# Reading a nanobody interface on a MarR family regulator, one change at a time

## The target and its site

The target is a MarR family transcriptional regulator from Acidimicrobiia, possibly one domain of it. MarR family proteins are typically DNA-binding regulators. The binder is a nanobody, a single antibody domain that makes contact mainly through three loops, CDR1 to CDR3. The site is mostly helical, with greasy side chains bordered by acidic ones. Structures and binding effects alike are computed here, not measured in a laboratory.

Target sequence: MAEVDLTLAQYRVLVFVDGVDRPATEVARLLGVSPSTLTSVVDGLCGRDLVQRLSDPADGRRVVLSITDDGRARVARADAAVADRLSGLLARLGPERASAALDGLDLLNEAMDDYLREHFGGRR

Starting nanobody: QVKLEESGGGSVQAGGSLRLSCAASGHTSSGLFMGWFRQVPGKEREGVARIFTKDGDTWYADSVRDRFTISQDNAKNTVYLQMNSLKLEDTAIYYCTLHGFSLARGFGLRPVWGQGTQVTVSS

This is the structural model for those sequences.
Amino acid sequence: MAEVDLTLAQYRVLVFVDGVDRPATEVARLLGVSPSTLTSVVDGLCGRDLVQRLSDPADGRRVVLSITDDGRARVARADAAVADRLSGLLARLGPERASAALDGLDLLNEAMDDYLREHFGGRR
Amino acid sequence: QVKLEESGGGSVQAGGSLRLSCAASGHTSSGLFMGWFRQVPGKEREGVARIFTKDGDTWYADSVRDRFTISQDNAKNTVYLQMNSLKLEDTAIYYCTLHGFSLARGFGLRPVWGQGTQVTVSS
């Protein structure tokens, strides 16, 4: 994250609002931080024009966070930088071992999805 | 958002050939590799072939090695699977996948899946 000049908390805020404007209270809950901690993170993002604060038309006291075009570009840069580093590590393994490692990650992701469906699912 | 569109499936007699295509569109800059899985109804899906999109290295399942060839056209964000010497056991739904990386998506590498294309090999 230092390579793209973002803290982890800043990056996570950007991703939570990428494509979906969200109330600040929801973002604080998703991050697991206090409202004051979120305000500090968002102030930094707003000062850099990566996020903007909007008023909720239905309730002027509610703050909605919206990502900017520069914010989306910054997320894309962060993801690309990590992907480049991971590609280098996978190349050192060679395609057989890299494929095996990714199969293992796919299995773990499937187990996570099953767990979440069983404990938080109700939409199906 | 990344979208995958597969094409090229169909029916063929054993010993025949088919070529599958998968075109990726959307935000693909964090992609690591594309590939193909297949699934026979009632069985677990299995990996078939993969290509690392940045350096072109390839991987094949043992069951298809020497018969199938994966290749890519980076200018069009498209991969191809040339399937030769097809056997009855190659009958399956074939899914294109793209594996990318995003820190915010939890445990890292979650694949994007195409809708699947049916390949049917008959005797």

Numbering simply runs along each chain as shown. In the starting model, the binder's Phe101 sits against the target's Val82 and Leu86, while its Arg50 pairs with the target's Asp103. Each candidate below modifies the working design, meaning the best one so far.

## The CDR3 loop and Lys54

What happens when serine 102 to histidine is combined with phenylalanine 107 to serine? Ser102 only grazes the target's Tyr11 and Asp79, and Phe107 has no lasting contact.

Prediction: binding is essentially unchanged, and the working design stays. Neither new side chain finds a steady partner, which fits positions that carried little to begin with.

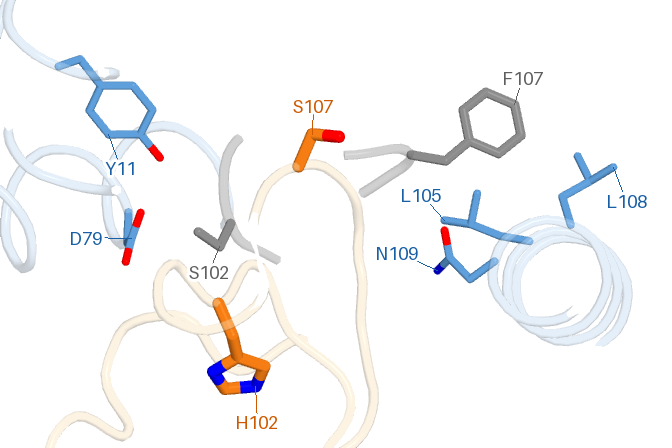
Serine 102 to histidine and phenylalanine 107 to serine near the target's Tyr11, Asp79 and Asn109, with old side chains gray, new ones orange and target residues blue. Here and below, any dashes link polar atoms that lie close in one sampled model; the description keeps to bonds found in a majority of the models.

Can lysine 54 to glutamate and phenylalanine 101 to tyrosine be made together? Lys54, in CDR2, forms a salt bridge with the target's Asp84; Phe101 packs against Val82 and Leu86.

Prediction: the pair is deleterious and is not kept. The model gives no reliable placement for the new side chains. Glutamate would put a negative charge near Asp84, a likely problem, but the two effects cannot be separated.

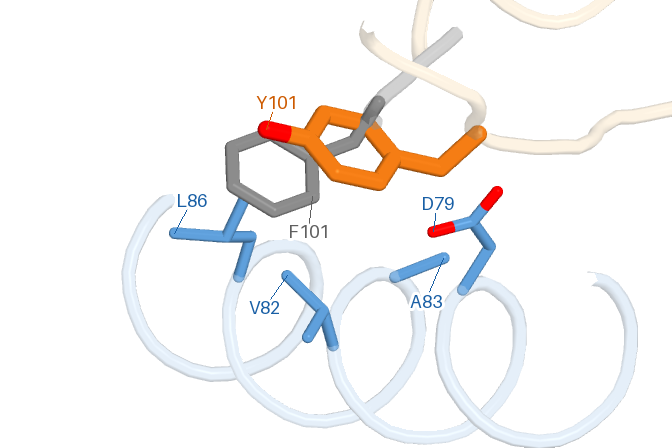
Phenylalanine 101 to tyrosine beside the target's Asp79, Val82, Ala83 and Leu86.

How does CDR3 take serine 102 to phenylalanine with arginine 110 to glycine? Ser102 still makes only its slight contacts, while Arg110 packs on the target's Asn109 and forms a salt bridge with Asp113.

Prediction: binding is reduced, so the working design stands. The new contacts are too uncertain to read. One change adds bulk and the other removes a side chain, and nothing shows which matters.

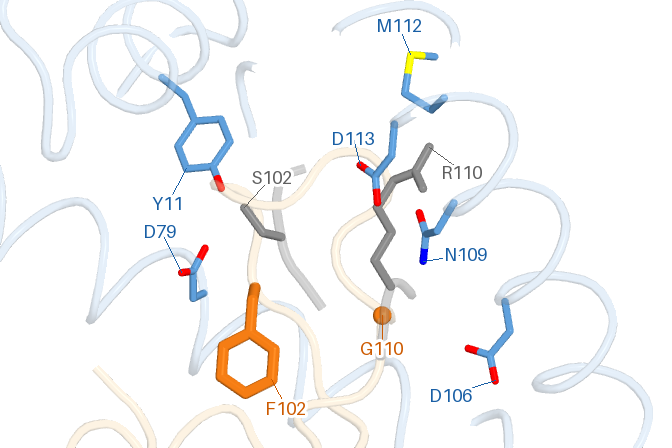
Serine 102 to phenylalanine and arginine 110 to glycine near the target's Tyr11, Asp79, Asn109 and Asp113.

## CDR1 against the helix

Does the branching of a greasy side chain matter? This candidate has one change, leucine 32 to isoleucine. Leu32 rests on the target's Ala83 and Leu86.

Prediction: the change is beneficial and joins the working design. Ile32 keeps both contacts and adds Ser87. The two side chains are equally greasy, so the gain probably comes from shape.

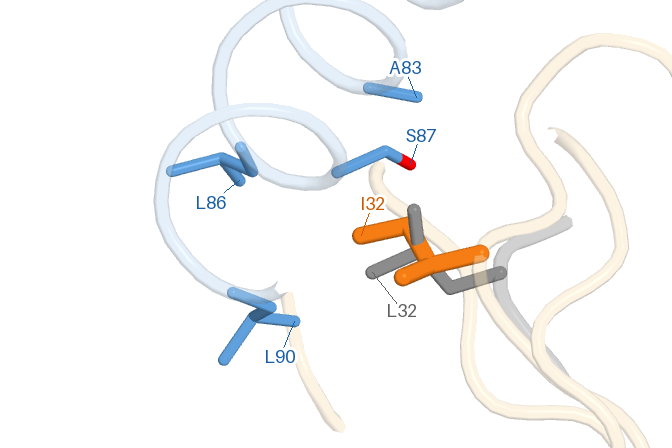
Leucine 32 to isoleucine beside the target's Ala83, Leu86, Ser87 and Leu90.

## Phe101 and Arg50

What do four changes do at once: phenylalanine 33 to arginine, arginine 50 to glutamate, threonine 58 to asparagine and phenylalanine 101 to tryptophan? Phe33 packs on the target's Leu102. Arg50 hydrogen-bonds to Ser99, through both its backbone and its side chain, and pairs with Asp103. Thr58 brushes Pro95, and Phe101 now touches Asp79, Val82, Ala83 and Leu86.

Prediction: binding is greatly reduced, and the set is dropped. No dependable arrangement emerges. Glutamate near Asp103 would set like charges together, a plausible contributor among four.

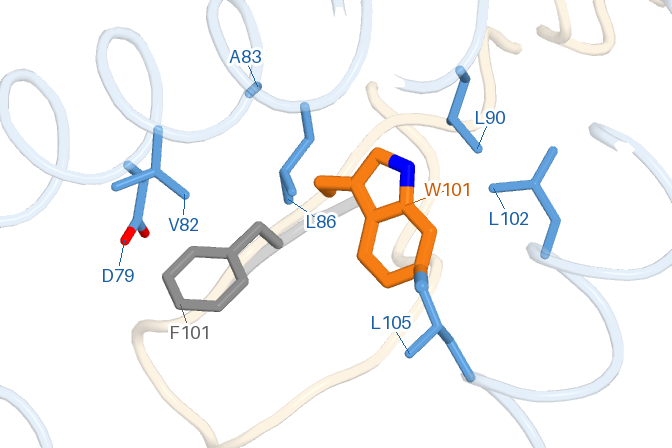
Phenylalanine 101 to tryptophan beside the target's Val82, Ala83, Leu86 and Leu90.

Would a smaller greasy residue serve at 101? Phenylalanine 101 to leucine comes with arginine 105 to lysine. Phe101 has the four contacts just listed; Arg105 lies near the target's Arg22, a like charge.

Prediction: the pair is deleterious, and the working design is retained. The modelled positions are unclear. Lysine keeps the positive charge, while leucine loses the aromatic ring, which may be what costs, though the pair leaves this open.

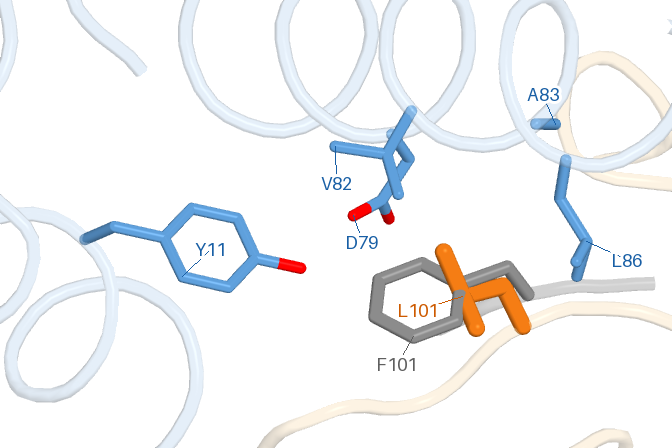
Phenylalanine 101 to leucine beside the target's Asp79, Val82, Ala83 and Leu86.

How much rests on Arg50 alone? Arginine 50 to asparagine tests it, replacing the side chain that bonds to Ser99 and pairs with Asp103.

Prediction: binding is greatly reduced, and arginine remains. The new side chain's position is not trustworthy, but neutral asparagine cannot form a salt bridge with Asp103, which likely explains much of the loss.

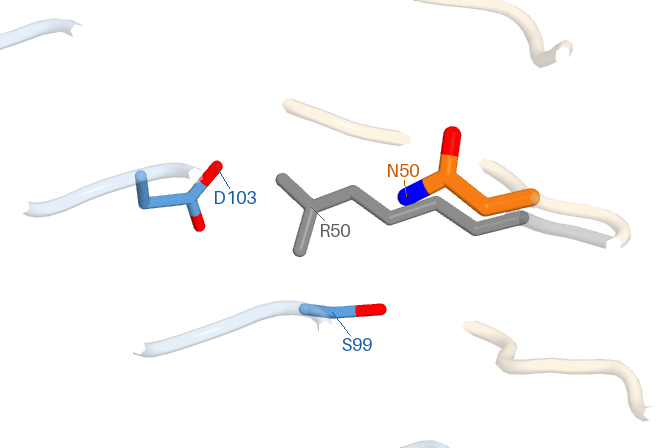
Arginine 50 to asparagine beside the target's Ser99 and Asp103.

And Phe101 alone? Here phenylalanine 101 to arginine places a charge where the ring met Asp79, Val82, Ala83 and Leu86.

Prediction: the change is strongly deleterious, and phenylalanine stays. No reliable new contacts can be named. A charged side chain is probably poorly suited to these largely greasy surroundings.

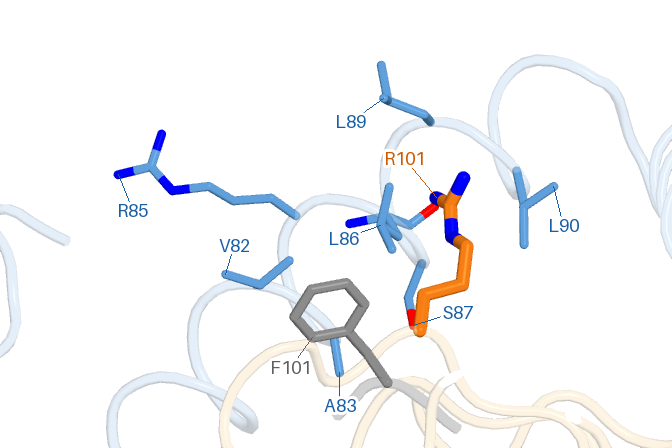
Phenylalanine 101 to arginine, laid onto the earlier design's pose, near the target's Val82, Ala83, Leu86 and Leu90.

What if arginine 50 to glutamate is paired with leucine 109 to serine? Arg50 holds Ser99 and Asp103 as before. The binder's Leu109 packs on the target's Leu86 and Leu105, and its backbone hydrogen-bonds to the target's Asn109.

Prediction: binding drops sharply, and neither change is kept. The resulting contacts cannot be pinned down. Repulsion between glutamate and Asp103 is a likely factor, but the polar serine may also contribute.

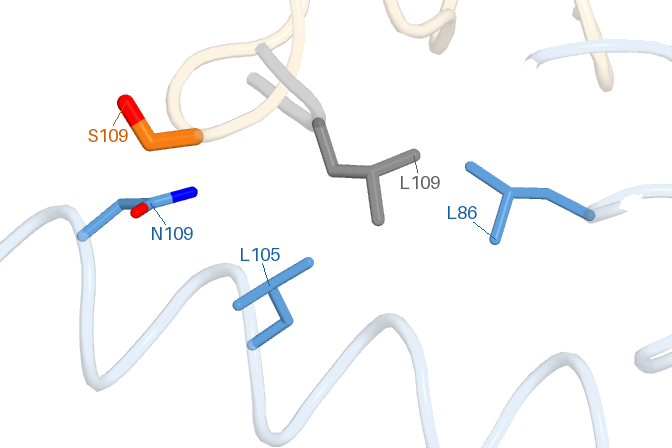
Leucine 109 to serine, laid onto the earlier design's pose, near the target's Leu86, Leu105 and Asn109.

## The CDR2 edge near Pro95

Does more surface help at the rim? Aspartate 57 to tyrosine replaces a small acid that packs on the target's Pro95.

Prediction: binding is reduced, and aspartate is kept. Tyr57 holds Pro95 and also reaches Ala91, so the contacts do not explain the loss.

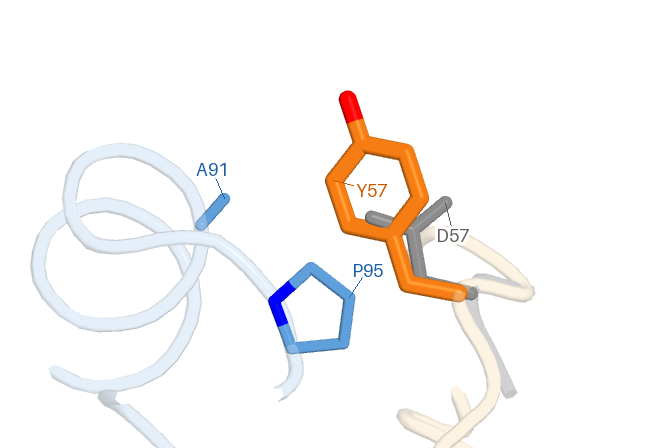
Aspartate 57 to tyrosine beside the target's Ala91 and Pro95.

## Where CDR1 and CDR3 settle

Can two large side chains shrink together? Phenylalanine 33 to leucine joins leucine 103 to glycine. Phe33 packs on the target's Leu102, and the binder's Leu103 on Tyr11 and Val15.

Prediction: the pair is beneficial and enters the working design. Leu33 keeps its contact with Leu102, while Gly103 trades packing for a backbone hydrogen bond to Tyr11. Lacking a side chain, glycine may ease that approach, but credit belongs to the pair.

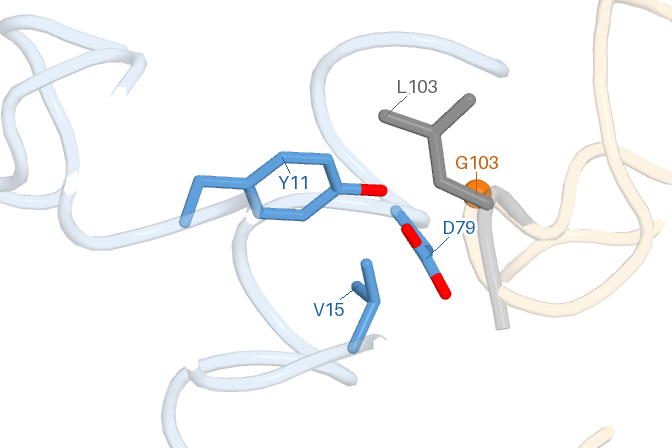
Leucine 103 to glycine beside the target's Tyr11, Val15 and Asp79.

Does further trimming suit CDR3? Alanine 104 to glycine is made with leucine 109 to valine. Ala104 lightly touches the target's Val15; the binder's Leu109 now packs on Leu102 and keeps its backbone bond to Asn109.

Prediction: binding improves, and both changes are carried forward. Gly104 grazes Val15 and Phe16. Val109 shifts to Leu105 and keeps the backbone bond, while Lys54 gains contact with Ser87 and Pro111 with Asp106. Valine stays greasy at a smaller size, which may suit this spot, though the pair shares the credit.

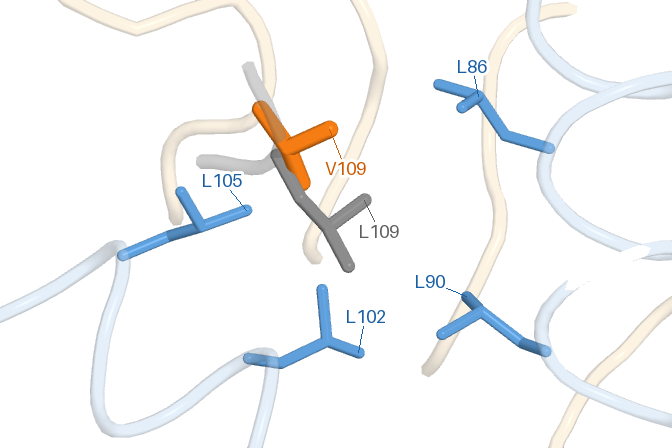
Leucine 109 to valine beside the target's Leu86, Leu90, Leu102 and Leu105.

## CDR2 and the far side of CDR3

What follows from phenylalanine 52 to isoleucine, aspartate 57 to serine, glycine 106 to proline and arginine 110 to tyrosine? Phe52 packs on the target's Pro95 and Ala98, and Asp57 on Pro95. Gly106 skims Asn109, while Arg110 bonds to Asn109 and pairs with Asp113.

Prediction: the set is beneficial and becomes part of the working design. Ile52 moves to Leu90 and Ala91, Pro106 meets Met112, Ser57 has no steady contact and Tyr110 only skims Asn109. Ile32 gains a backbone bond to Ser87, and Lys54 packs on Asp84, but Phe107 loses a backbone bond to Asn109. New greasy contacts may outweigh the lost salt bridge; no single change can be credited.

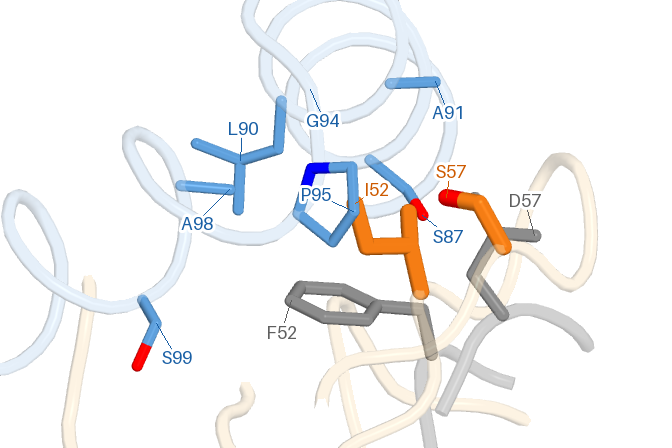
Phenylalanine 52 to isoleucine and aspartate 57 to serine near the target's Leu90, Ala91, Pro95 and Ala98.

Can CDR3 accept phenylalanine 101 to lysine with tyrosine 110 to glutamate? Phe101 still packs on Asp79, Val82, Ala83 and Leu86; Tyr110 makes its light contact with Asn109.

Prediction: binding is greatly reduced, and the working design holds. Neither new residue has a dependable position. Lysine, like arginine before it, brings charge to a mostly greasy spot, though glutamate's share is unknown.

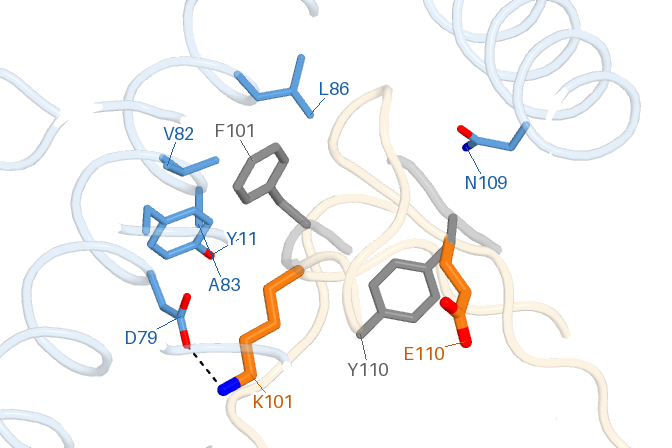
Phenylalanine 101 to lysine and tyrosine 110 to glutamate near the target's Val82, Ala83, Leu86 and Asn109.

Do more greasy side chains help? Threonine 28 to phenylalanine, serine 57 to isoleucine, phenylalanine 101 to valine and valine 109 to leucine arrive together. Thr28 and Ser57 have no steady contact, Phe101 keeps its four, and Val109 packs on Leu105 with its backbone bond to Asn109.

Prediction: the set is strongly deleterious and is rejected. Phe28 finds nothing steady, Ile57 reaches Ala91, Val101 loses Leu86, and Leu109 returns to Leu102 with its backbone bond intact. Arg105 gains a salt bridge with Asp113, but Arg50 loses its bonds to Ser99 and Ile32 its bond to Ser87. Smaller valine probably fills less space than phenylalanine, one possible cause among several.

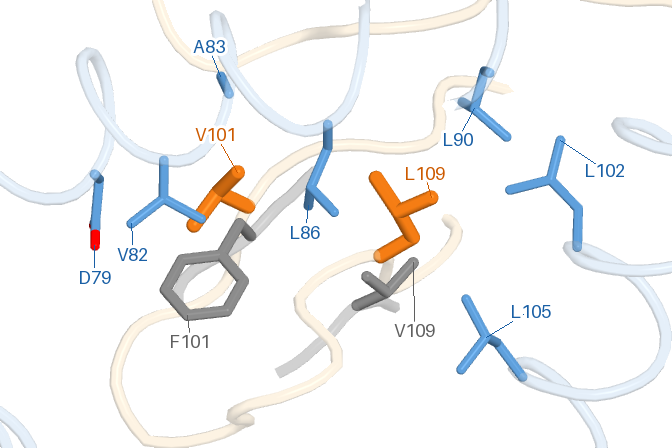
Phenylalanine 101 to valine and valine 109 to leucine near the target's Val82, Leu86, Leu102 and Leu105.

Can neutral side chains hold the CDR2 anchor? Arginine 50 to glutamine is combined with tryptophan 59 to threonine. Arg50 binds Ser99 and Asp103; Trp59 packs on Pro95 and Glu96 and hydrogen-bonds to Glu96.

Prediction: binding is greatly reduced, and the working design remains. Gln50 keeps only a hydrogen bond to Ser99, and Thr59 packs on the same two residues without the bond to Glu96. Arg65 also loses its salt bridge with Glu96. Scattered gains, including Ile52 on Ala98, do not compensate. Losing the charge facing Asp103 is a likely cause, with Trp59's part unresolved.

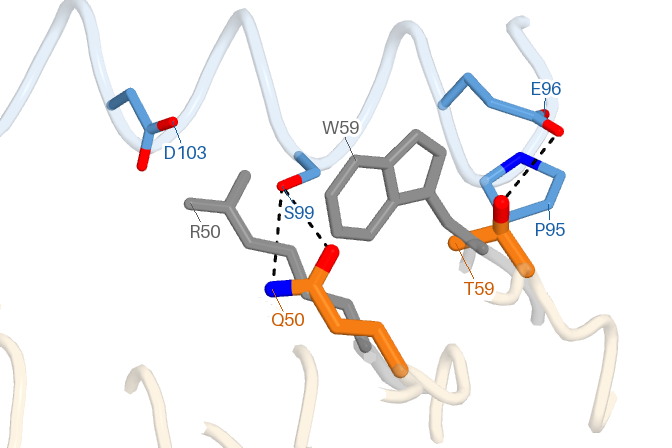
Arginine 50 to glutamine and tryptophan 59 to threonine near the target's Pro95, Glu96, Ser99 and Asp103.

## The whole interface

The best design overall is the one carrying the isoleucine 32 change, the Leu33 and Gly103 pair, the Gly104 and Val109 pair, and the set of Ile52, Ser57, Pro106 and Tyr110. Its predicted binding is far better than the start's, with moderate confidence in the modelled interface.

Final nanobody: QVKLEESGGGSVQAGGSLRLSCAASGHTSSGILMGWFRQVPGKEREGVARIITKDGSTWYADSVRDRFTISQDNAKNTVYLQMNSLKLEDTAIYYCTLHGFSGGRPFGVYPVWGQGTQVTVSS

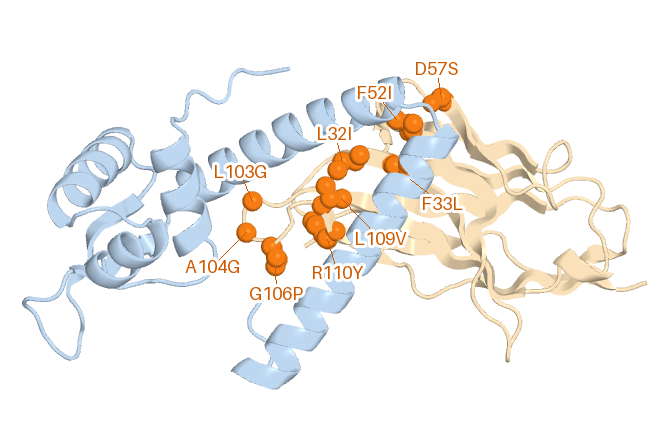
The whole final complex, with the target pale blue, the binder pale orange and the side chains that differ from the start shown as orange spheres.

## What this target wants from a binder

The predictions favor two anchors. Position 50 needs arginine, whose positive charge meets Asp103 while its side chain bonds to Ser99; asparagine alone is predicted to be far worse, as are the combinations containing glutamate or glutamine. Position 101 needs phenylalanine against Val82, Ala83 and Leu86. Arginine alone fails badly there in the model, and every combination replacing this ring also loses, though those leave the blame shared.

Around the anchors, compact greasy residues are favored: isoleucine at 32 on its own evidence, and leucine at 33, isoleucine at 52 and valine at 109 as parts of successful groups. Glycine at 103 likewise arrives in a successful pair, offering a backbone bond in place of a side chain.

Positive charge suits the acidic border, where Lys54 meets Asp84 and Arg65 meets Glu96. Trp59 and His99 also contact this border, at Glu96 and Asp106, but neither is tested alone. The salt bridge from position 110 seems dispensable, at least within the set that removed it.

What to avoid is acid facing the target's acids, charge in the pocket of Phe101, and the assumption that more contact means tighter binding: tyrosine at 57 touches more of the target, yet is predicted to bind less well.